# Minibinder replacements against an Emilbogenvirinae tail assembly chaperone

The target is the tail assembly chaperone from Emilbogenvirinae.

Target sequence: MSEEMSVEEISQAALETIKNAVNVEIKARYGDEFFVANAMVIALVERPRGDLEKPDAKRFRLFLKTLGSIPAHVGIGMMREAAAIFQARRAKNGESN

Starting binder sequence: SEEEEDEFIDYITDDIIEFYQEDPDMTAEAARALAIFVATVRGQEYEDDEKYEEFYNKFIKKFDEKLEEALKEQAQ

Here is the predicted structure of the unmutated complex.
């Protein structure tokens, strides 16, 4: 009867789509024996600027989703290494100027 | 703008603290690693290194304050 998906069902379908898309590229880059074991999606989400007539509504949210179970120490390592990459790129670009 | 920056910091640090409080597997160290990553990535939008450092330090200070408050509430 109802064919509308719940938020949880939408979330699962979106996760599977992301996993499949990433796996396609991983297999193309490294070979068919490789696959995504763990991944994180971190997104900064905001409202369009034209919708600011509701002053007490949140304008910014953080979206965090994981693919697979990620032990805390692995998650910490992934985030710290990713941050270090952005810092290194910034320092390198500043030196090139 | 500084008002937009302050709103960003307030809303996003709240969301990170909420993740920490609602997920029993998230440690305080992991929450802080997430805060550092978000501040770093968002900070890349500042071309001026001084403004980047000001934003980064303000963000982390606000997060650390909220984390300390959350930890005190858990101890009670």
């Amino acid at each position: 009867m109802s064919e509308e998906m719940s938020v949880e069902e939408i979330s699962q379908a979106a996760l599977e789509t992301i996993k499949n898309a990433v796996n396609v590229e991983i297999k193309a880059r490294y070979g068919d024996e490789f696959f995504v074991a763990n991944a994180m999606v971190i997104a900064l989400v905001e409202r369009p600027r034209g919708d600011l007539e509701k002053p007490d509504a949140k304008r910014f949210r953080l979206f965090l989703k994981t693919l697979g179970s990620i032990p805390a120490h692995v998650g910490i390592g992934m985030m710290r290494e990713a941050a270090a990459i952005f810092q290194a790129r910034r320092a390198k670009n500043g030196e090139s100027n | 703008s500084e008002e937009e920056e302050d709103e960003f910091i307030d809303y996003i640090t709240d969301d990170i603290i909420e993740f920490y409080q609602e997920d029993p597997d998230m440690t305080a160290e992991a929450a802080r690693a997430l805060a550092i990553f978000v501040a770093t990535v968002r900070g890349q939008e500042y071309e001026d290194d001084e403004k980047y450092e000001e934003f980064y330090n303000k963000f982390i200070k606000k997060f650390d304050e909220k984390l300390e408050e959350a930890l005190k509430e858990q101890a009670q």

None of these binders has been made or tested, and all structures and binding effects are computed.

## 1. Mutant R42->E/E47->K/D49->Q

This mutant is predicted to be harmless. Binder position 42 loses most of its packing on target L44, position 47 still only grazes target R90, and Q49 exchanges a salt bridge with R90 for a hydrogen bond. A neutral polar partner appears adequate for that arginine. The starting design remains the parent.

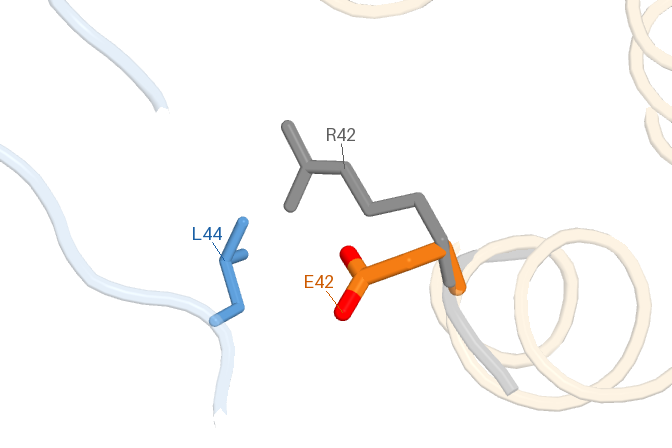
R42->E beside target L44, with the old side chain in gray, the new one in orange and target residues in blue. Dashes in these pictures mark polar contacts in a single prediction; the text follows the consensus of the predictions, so the two can differ.

## 2. Mutant E4->K/Q44->R/Y46->E

Predicted affinity falls sharply. In the binder's first helix, K4 puts a positive charge beside target R59, where glutamate forms a salt bridge. Binder R44 scarcely reaches target F86, and loop position 46 loses its backbone hydrogen bond to target R90. Repulsion plausibly contributes, but the replacements cannot be separated.

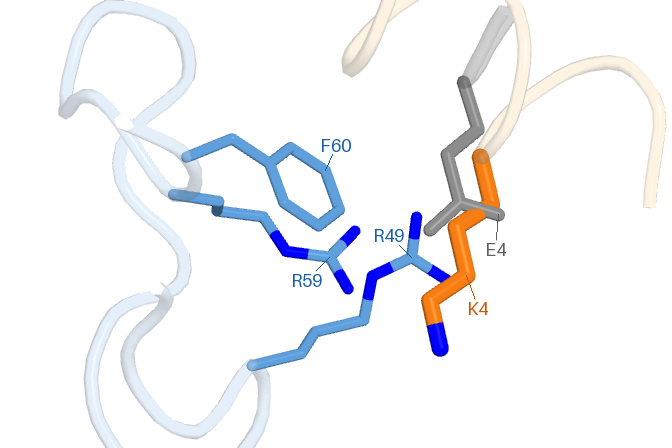
E4->K with target R49, R59 and F60.

## 3. Mutant D15->S/Y46->P/D49->N

The mutant is predicted to bind much more weakly. Binder D15 bridges to target K58 and R61 and hydrogen-bonds to the L62 backbone, whereas serine merely rests against L62. Binder P46 loses its hold on target R90, although N49 hydrogen-bonds to it. A new salt bridge from binder E18 to target K58 apparently cannot compensate.

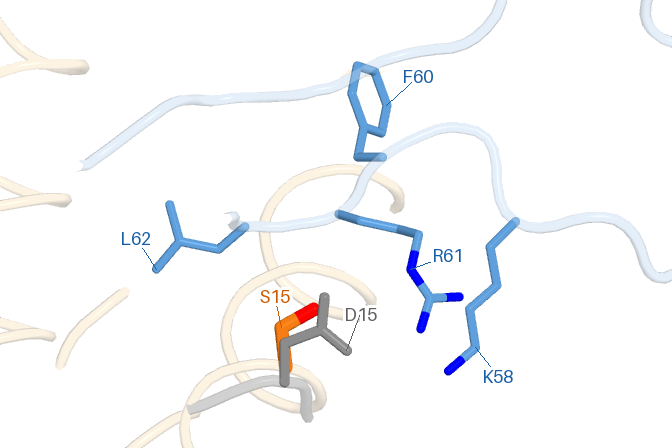
D15->S with target K58, F60, R61 and L62.

## 4. Mutant E4->Y/I12->R

This pair is computed to be strongly unfavorable. Binder Y4 hydrogen-bonds to target E46 but forfeits the R59 salt bridge. Binder R12 reaches the backbone of target V45 and R61, yet gives up isoleucine's packing on R61 and L62. A charge is probably costly in this largely hydrophobic patch.

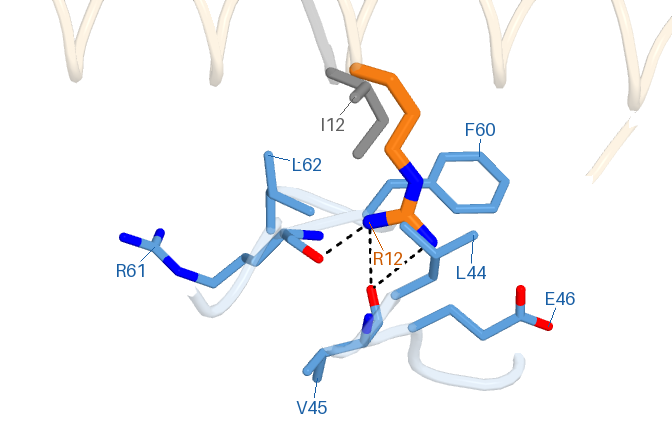
I12->R with target L44, V45, E46, F60, R61 and L62.

## 5. Mutant Y11->F/D15->F/Y46->R

These replacements are predicted to be very harmful, and the complex cannot be modelled reliably. In the parent, binder Y11 lies against target K58 and F60, D15 pairs with K58 and R61, and Y46 contacts R90. Removing an acid and adding a base could suit these positive surfaces poorly.

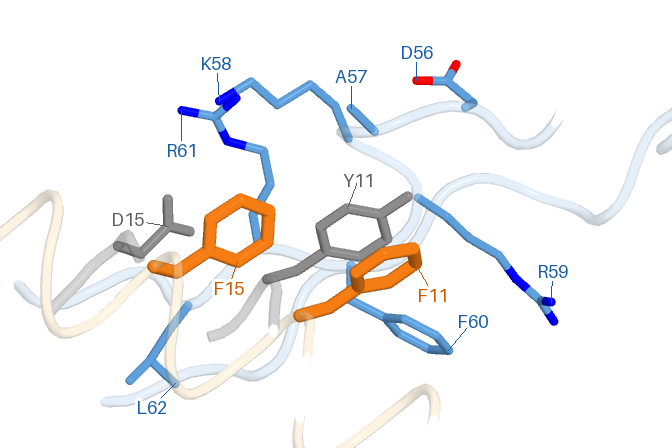
Y11->F/D15->F with target D56, A57, K58, R59, F60, R61 and L62.

## 6. Mutant L34->V/V41->Y

Predicted affinity decreases. In the binder's second helix, L34 packs against target I42, L62 and M79, while the shorter valine makes only glancing contacts. Binder Y41 keeps target F86 and adds L44, but binder Y52 loses target Q87. The added ring may not make up for an underfilled hydrophobic site.

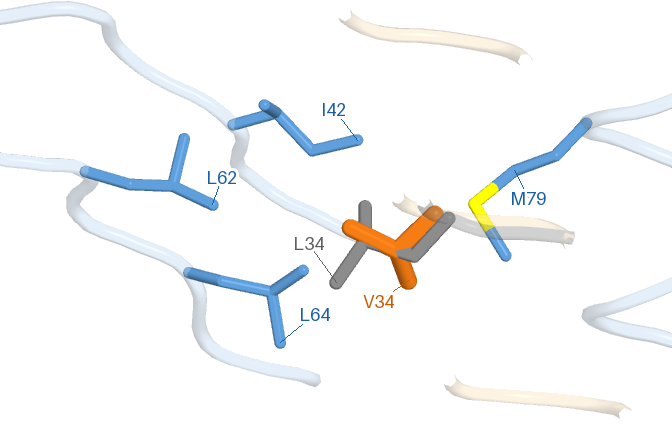
L34->V with target I42, L62, L64 and M79.

## 7. Mutant F8->W/F37->R

Predicted affinity drops steeply, with no dependable binding arrangement. The parent's F8 sits on target L44 and F60, and its F37 lies among target I42, A82, A83 and F86. Tryptophan may crowd the first site, and arginine would bring a charge into the nonpolar second one.

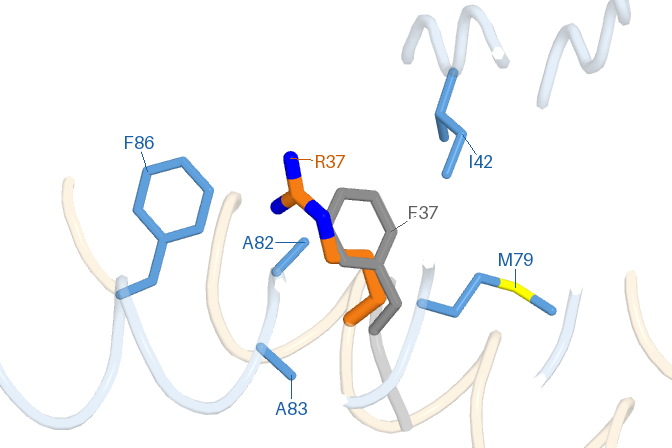
F37->R with target I42, M79, A82, A83 and F86.

## 8. Mutant F37->L/T40->I

This mutant is predicted to bind more tightly and becomes the parent. Binder L37 keeps target A82 and A83, releases I42 and F86, and gains M79. Binder I40 retains target Q87 but not A83. Both new side chains favor helices and may seat this one better, though the contacts alone do not explain the gain.

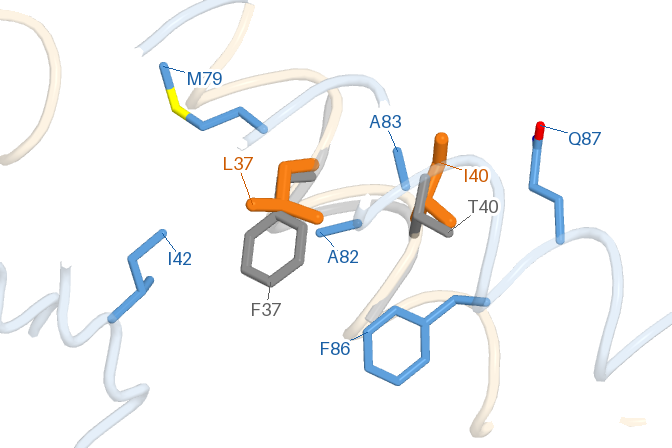
F37->L/T40->I with target I42, M79, A82, A83, F86 and Q87.

## 9. Mutant T27->P/A30->M/D49->E

Predicted affinity rises, and all three replacements are carried into the new parent. Binder P27, in the loop before the second helix, turns a marginal contact with target A72 into packing. Binder M30 spans target A72, I76 and M79, where alanine reaches only I76, and E49 preserves the salt bridge to target R90. Broader hydrophobic coverage is a plausible reason, although no replacement is isolated.

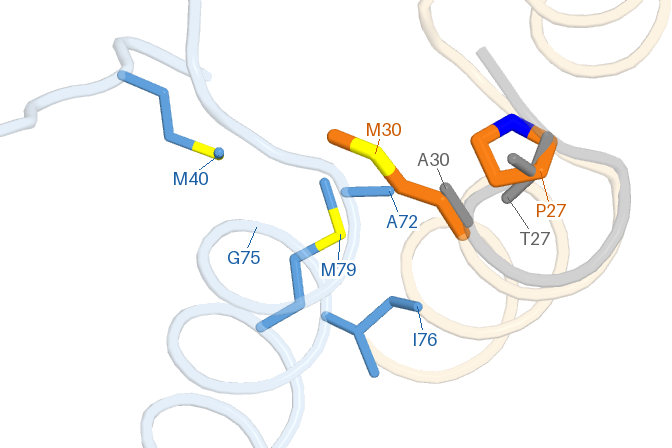
A30->M/T27->P with target M40, A72, G75, I76 and M79.

## 10. Mutant E29->D/L34->K/Q44->R

The combination is computed to be highly unfavorable and yields no trustworthy complex. Lysine replaces the binder leucine that lies among target I42, L62 and M79, probably a poor place for a charge. Binder D29 also shortens a side chain resting on target I76, and R44 could repel target R90, which the parent's Q44 touches.

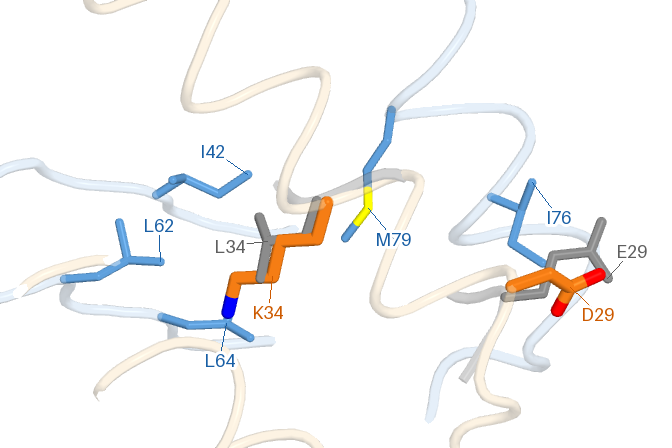
L34->K/E29->D, laid onto the parent's pose, with target I42, L62, L64, I76 and M79.

## 11. Mutant E4->A/D25->K/E29->Y

Much weaker binding is predicted. Binder A4 cannot form the salt bridge to target R59, and K25 stays peripheral, near target S69. Binder Y29 adds target A72 to its I76 contact, while binder A33 loses target M79. Removing three acids may weaken attraction to the target's basic residues.

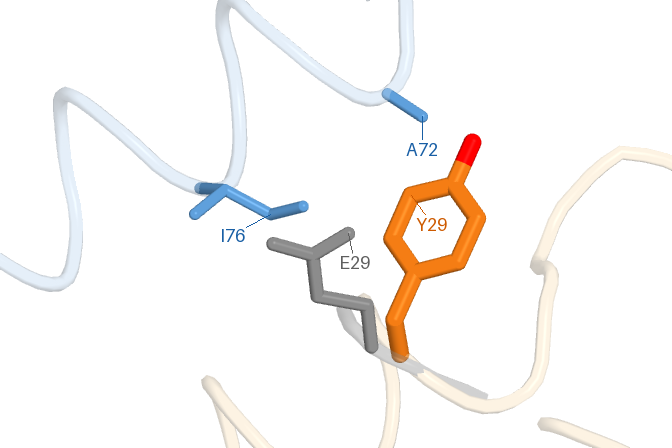
E29->Y with target A72 and I76.

## 12. Mutant P27->Y/E29->V/E49->W

Predicted affinity decreases markedly. Binder Y27 still packs on target A72, but V29 nearly loses I76. In the binder's third helix, W49 lies against target R90 and A91 in place of a salt bridge. Aromatic packing may be a poor substitute for a polar partner at that arginine.

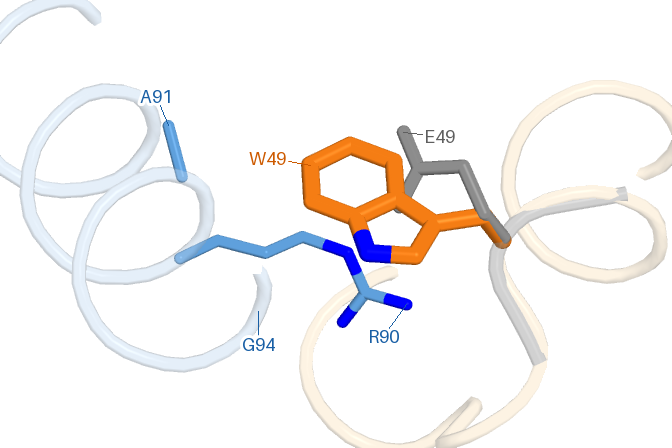
E49->W with target R90, A91 and G94.

## 13. Mutant E4->D/M26->W

This pair is predicted to be harmless, and the parent is kept. Binder D4 maintains the salt bridge to target R59 and adds one to target R49, while W26 packs on target L64, which methionine only brushes. Either acid seems acceptable at position 4, but the contacts do not explain the absence of a gain.

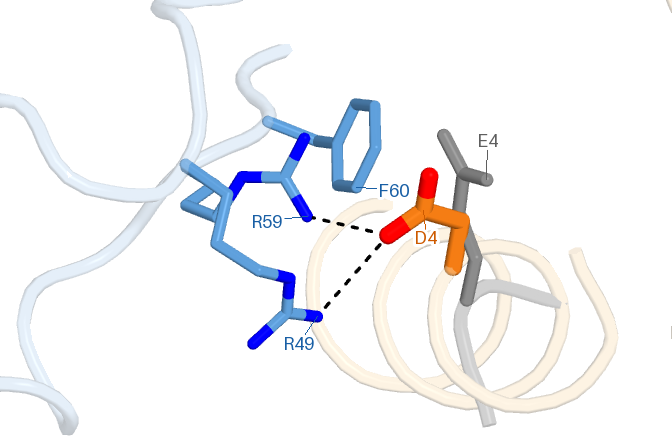
E4->D with target R49, R59 and F60.

## 14. Mutant Y11->F/A33->L/Y52->F

The mutant is predicted to bind more weakly. Binder F11 keeps target K58 and F60, and L33 keeps target I76 and M79. Lacking a hydroxyl, binder F52 loses the hydrogen bond to target Q87. That loss may matter, as may the bulkier L33, since the contacts of binder M30 and L37 also shift.

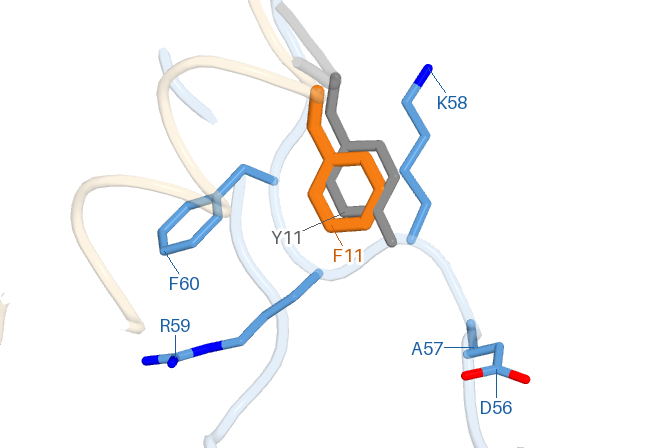
Y11->F with target D56, A57, K58, R59 and F60.

## 15. Mutant F19->A/L37->E

A large fall in affinity is predicted. Binder A19 no longer reaches target L62 and L64. Binder E37 packs on target A83 and hydrogen-bonds to its backbone, but abandons M79 and A82. Both replacements remove hydrophobic packing, which probably outweighs the new polar contact.

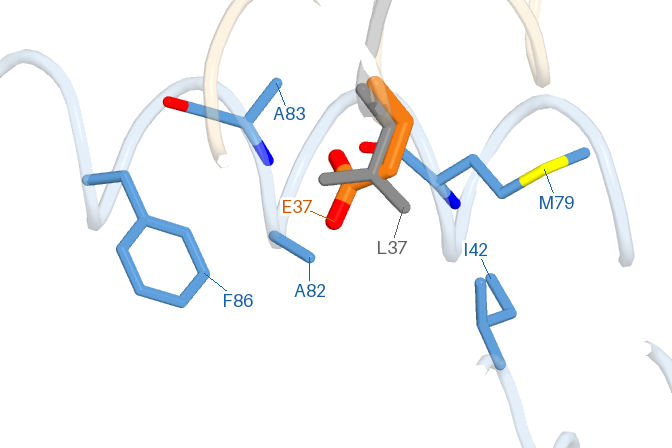
L37->E with target I42, M79, A82, A83 and F86.

## 16. Mutant D15->N/L37->I/E49->K

These replacements are predicted to be very harmful. Binder N15 retains the hydrogen bond to the target L62 backbone but loses the K58 salt bridge, and binder K49 leaves target R90 for G94. Binder I37 touches the same residues as leucine, so the lost charge pairs are the likelier cause.

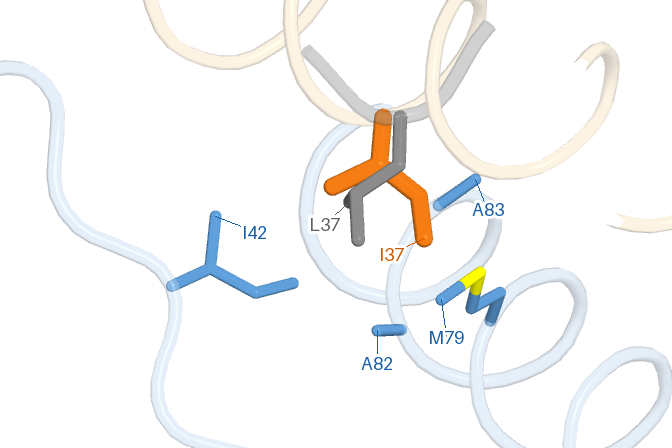
L37->I with target I42, M79, A82 and A83.

## 17. Mutant D15->G/L37->K

Predicted affinity falls greatly, and the binder's placement is uncertain. Glycine removes the binder carboxylate that engages target K58 and the L62 backbone. Lysine brings a charge to the site where the parent's L37 meets target M79, A82 and A83, a surface likely to prefer nonpolar partners.

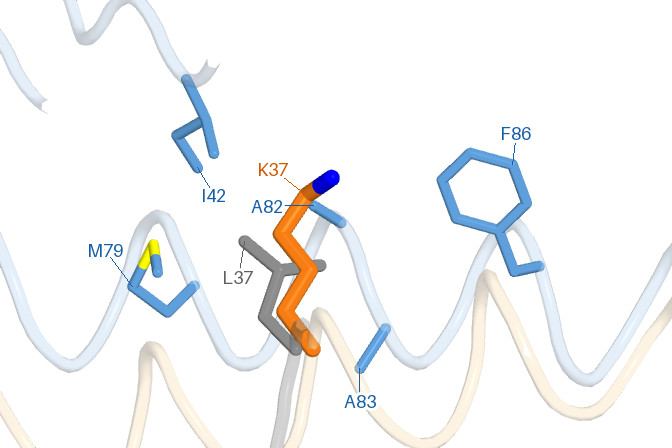
L37->K with target I42, M79, A82, A83 and F86.

## 18. Mutant D15->G/E47->P

This pair is computed to be unfavorable. Binder G15 makes no lasting target contact, while P47, like glutamate, only skims target R90. The lost aspartate contacts and glycine's weak helix preference probably account for the decline. It is milder than in mutant 17, suggesting that L37->K adds a penalty there.

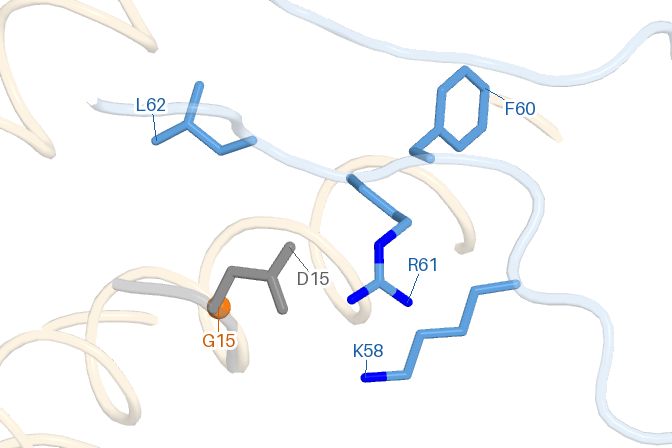
D15->G with target K58, F60, R61 and L62.

## 19. Mutant F19->L/M30->E

Predicted affinity is essentially unchanged, and the parent stays. Binder L19 keeps target L64 but not L62, and E30 keeps target A72 and I76 but not M79. New contacts from binder D15 to target R61 and from binder V38 to target L44 may offset these losses.

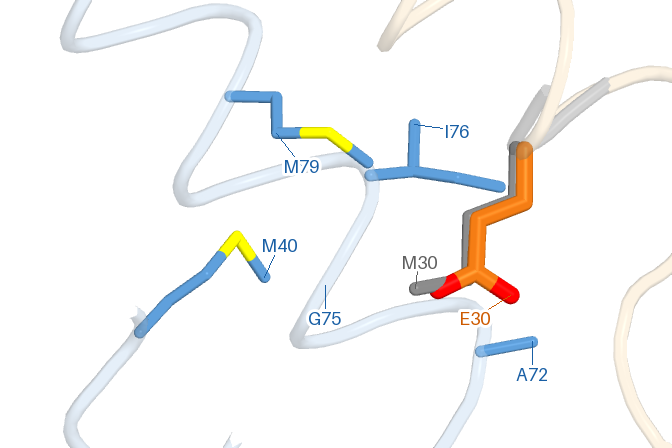
F19->L/M30->E shown at position 30 only, with target M40, A72, G75, I76 and M79.

## Final design and interface preferences

The best design is mutant 9, carrying T27->P/A30->M/F37->L/T40->I/D49->E. It is predicted to bind much more tightly than the starting binder, with a confidently modelled interface.

Final binder sequence: SEEEEDEFIDYITDDIIEFYQEDPDMPAEMARALAILVAIVRGQEYEDEEKYEEFYNKFIKKFDEKLEEALKEQAQ

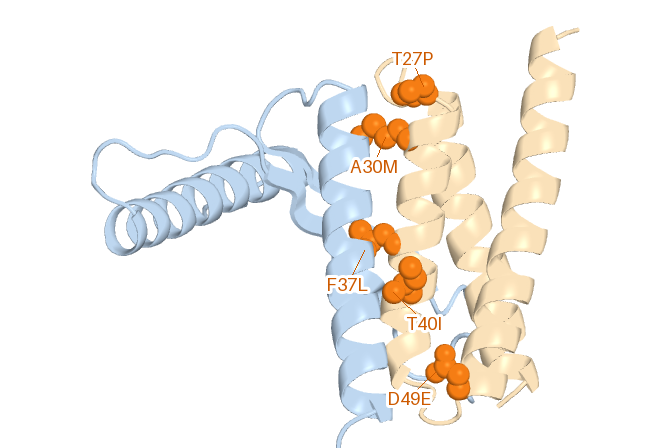
The final complex, with the target in pale blue, the binder in pale orange and side chains that differ from the start as orange spheres.

The predictions favor a hydrophobic center with acidic partners at its edges, although every preference is inferred from combined replacements. Binder F8, Y11, I12, I16 and F19 cover the target's strand surface around L44, F60, L62 and L64, and leucine is tolerated at position 19. Binder P27, M30, A33, L34, L37 and V41 follow the target helix from A72 to F86. Leucine is favored at position 34, and at position 37 together with I40, while position 30 also accepts glutamate.

At the edges, the predictions favor an acid at binder position 4 for target R59, and aspartate at 15 for target K58 and the L62 backbone. Binder position 49 suits an acid or glutamine facing target R90, with Y46 and Y52 retained for hydrogen bonds to target R90 and Q87. They disfavor charges at binder positions 12, 34 and 37, lysine at 4 or 49, small side chains at 19 or 34, and the loss of D15.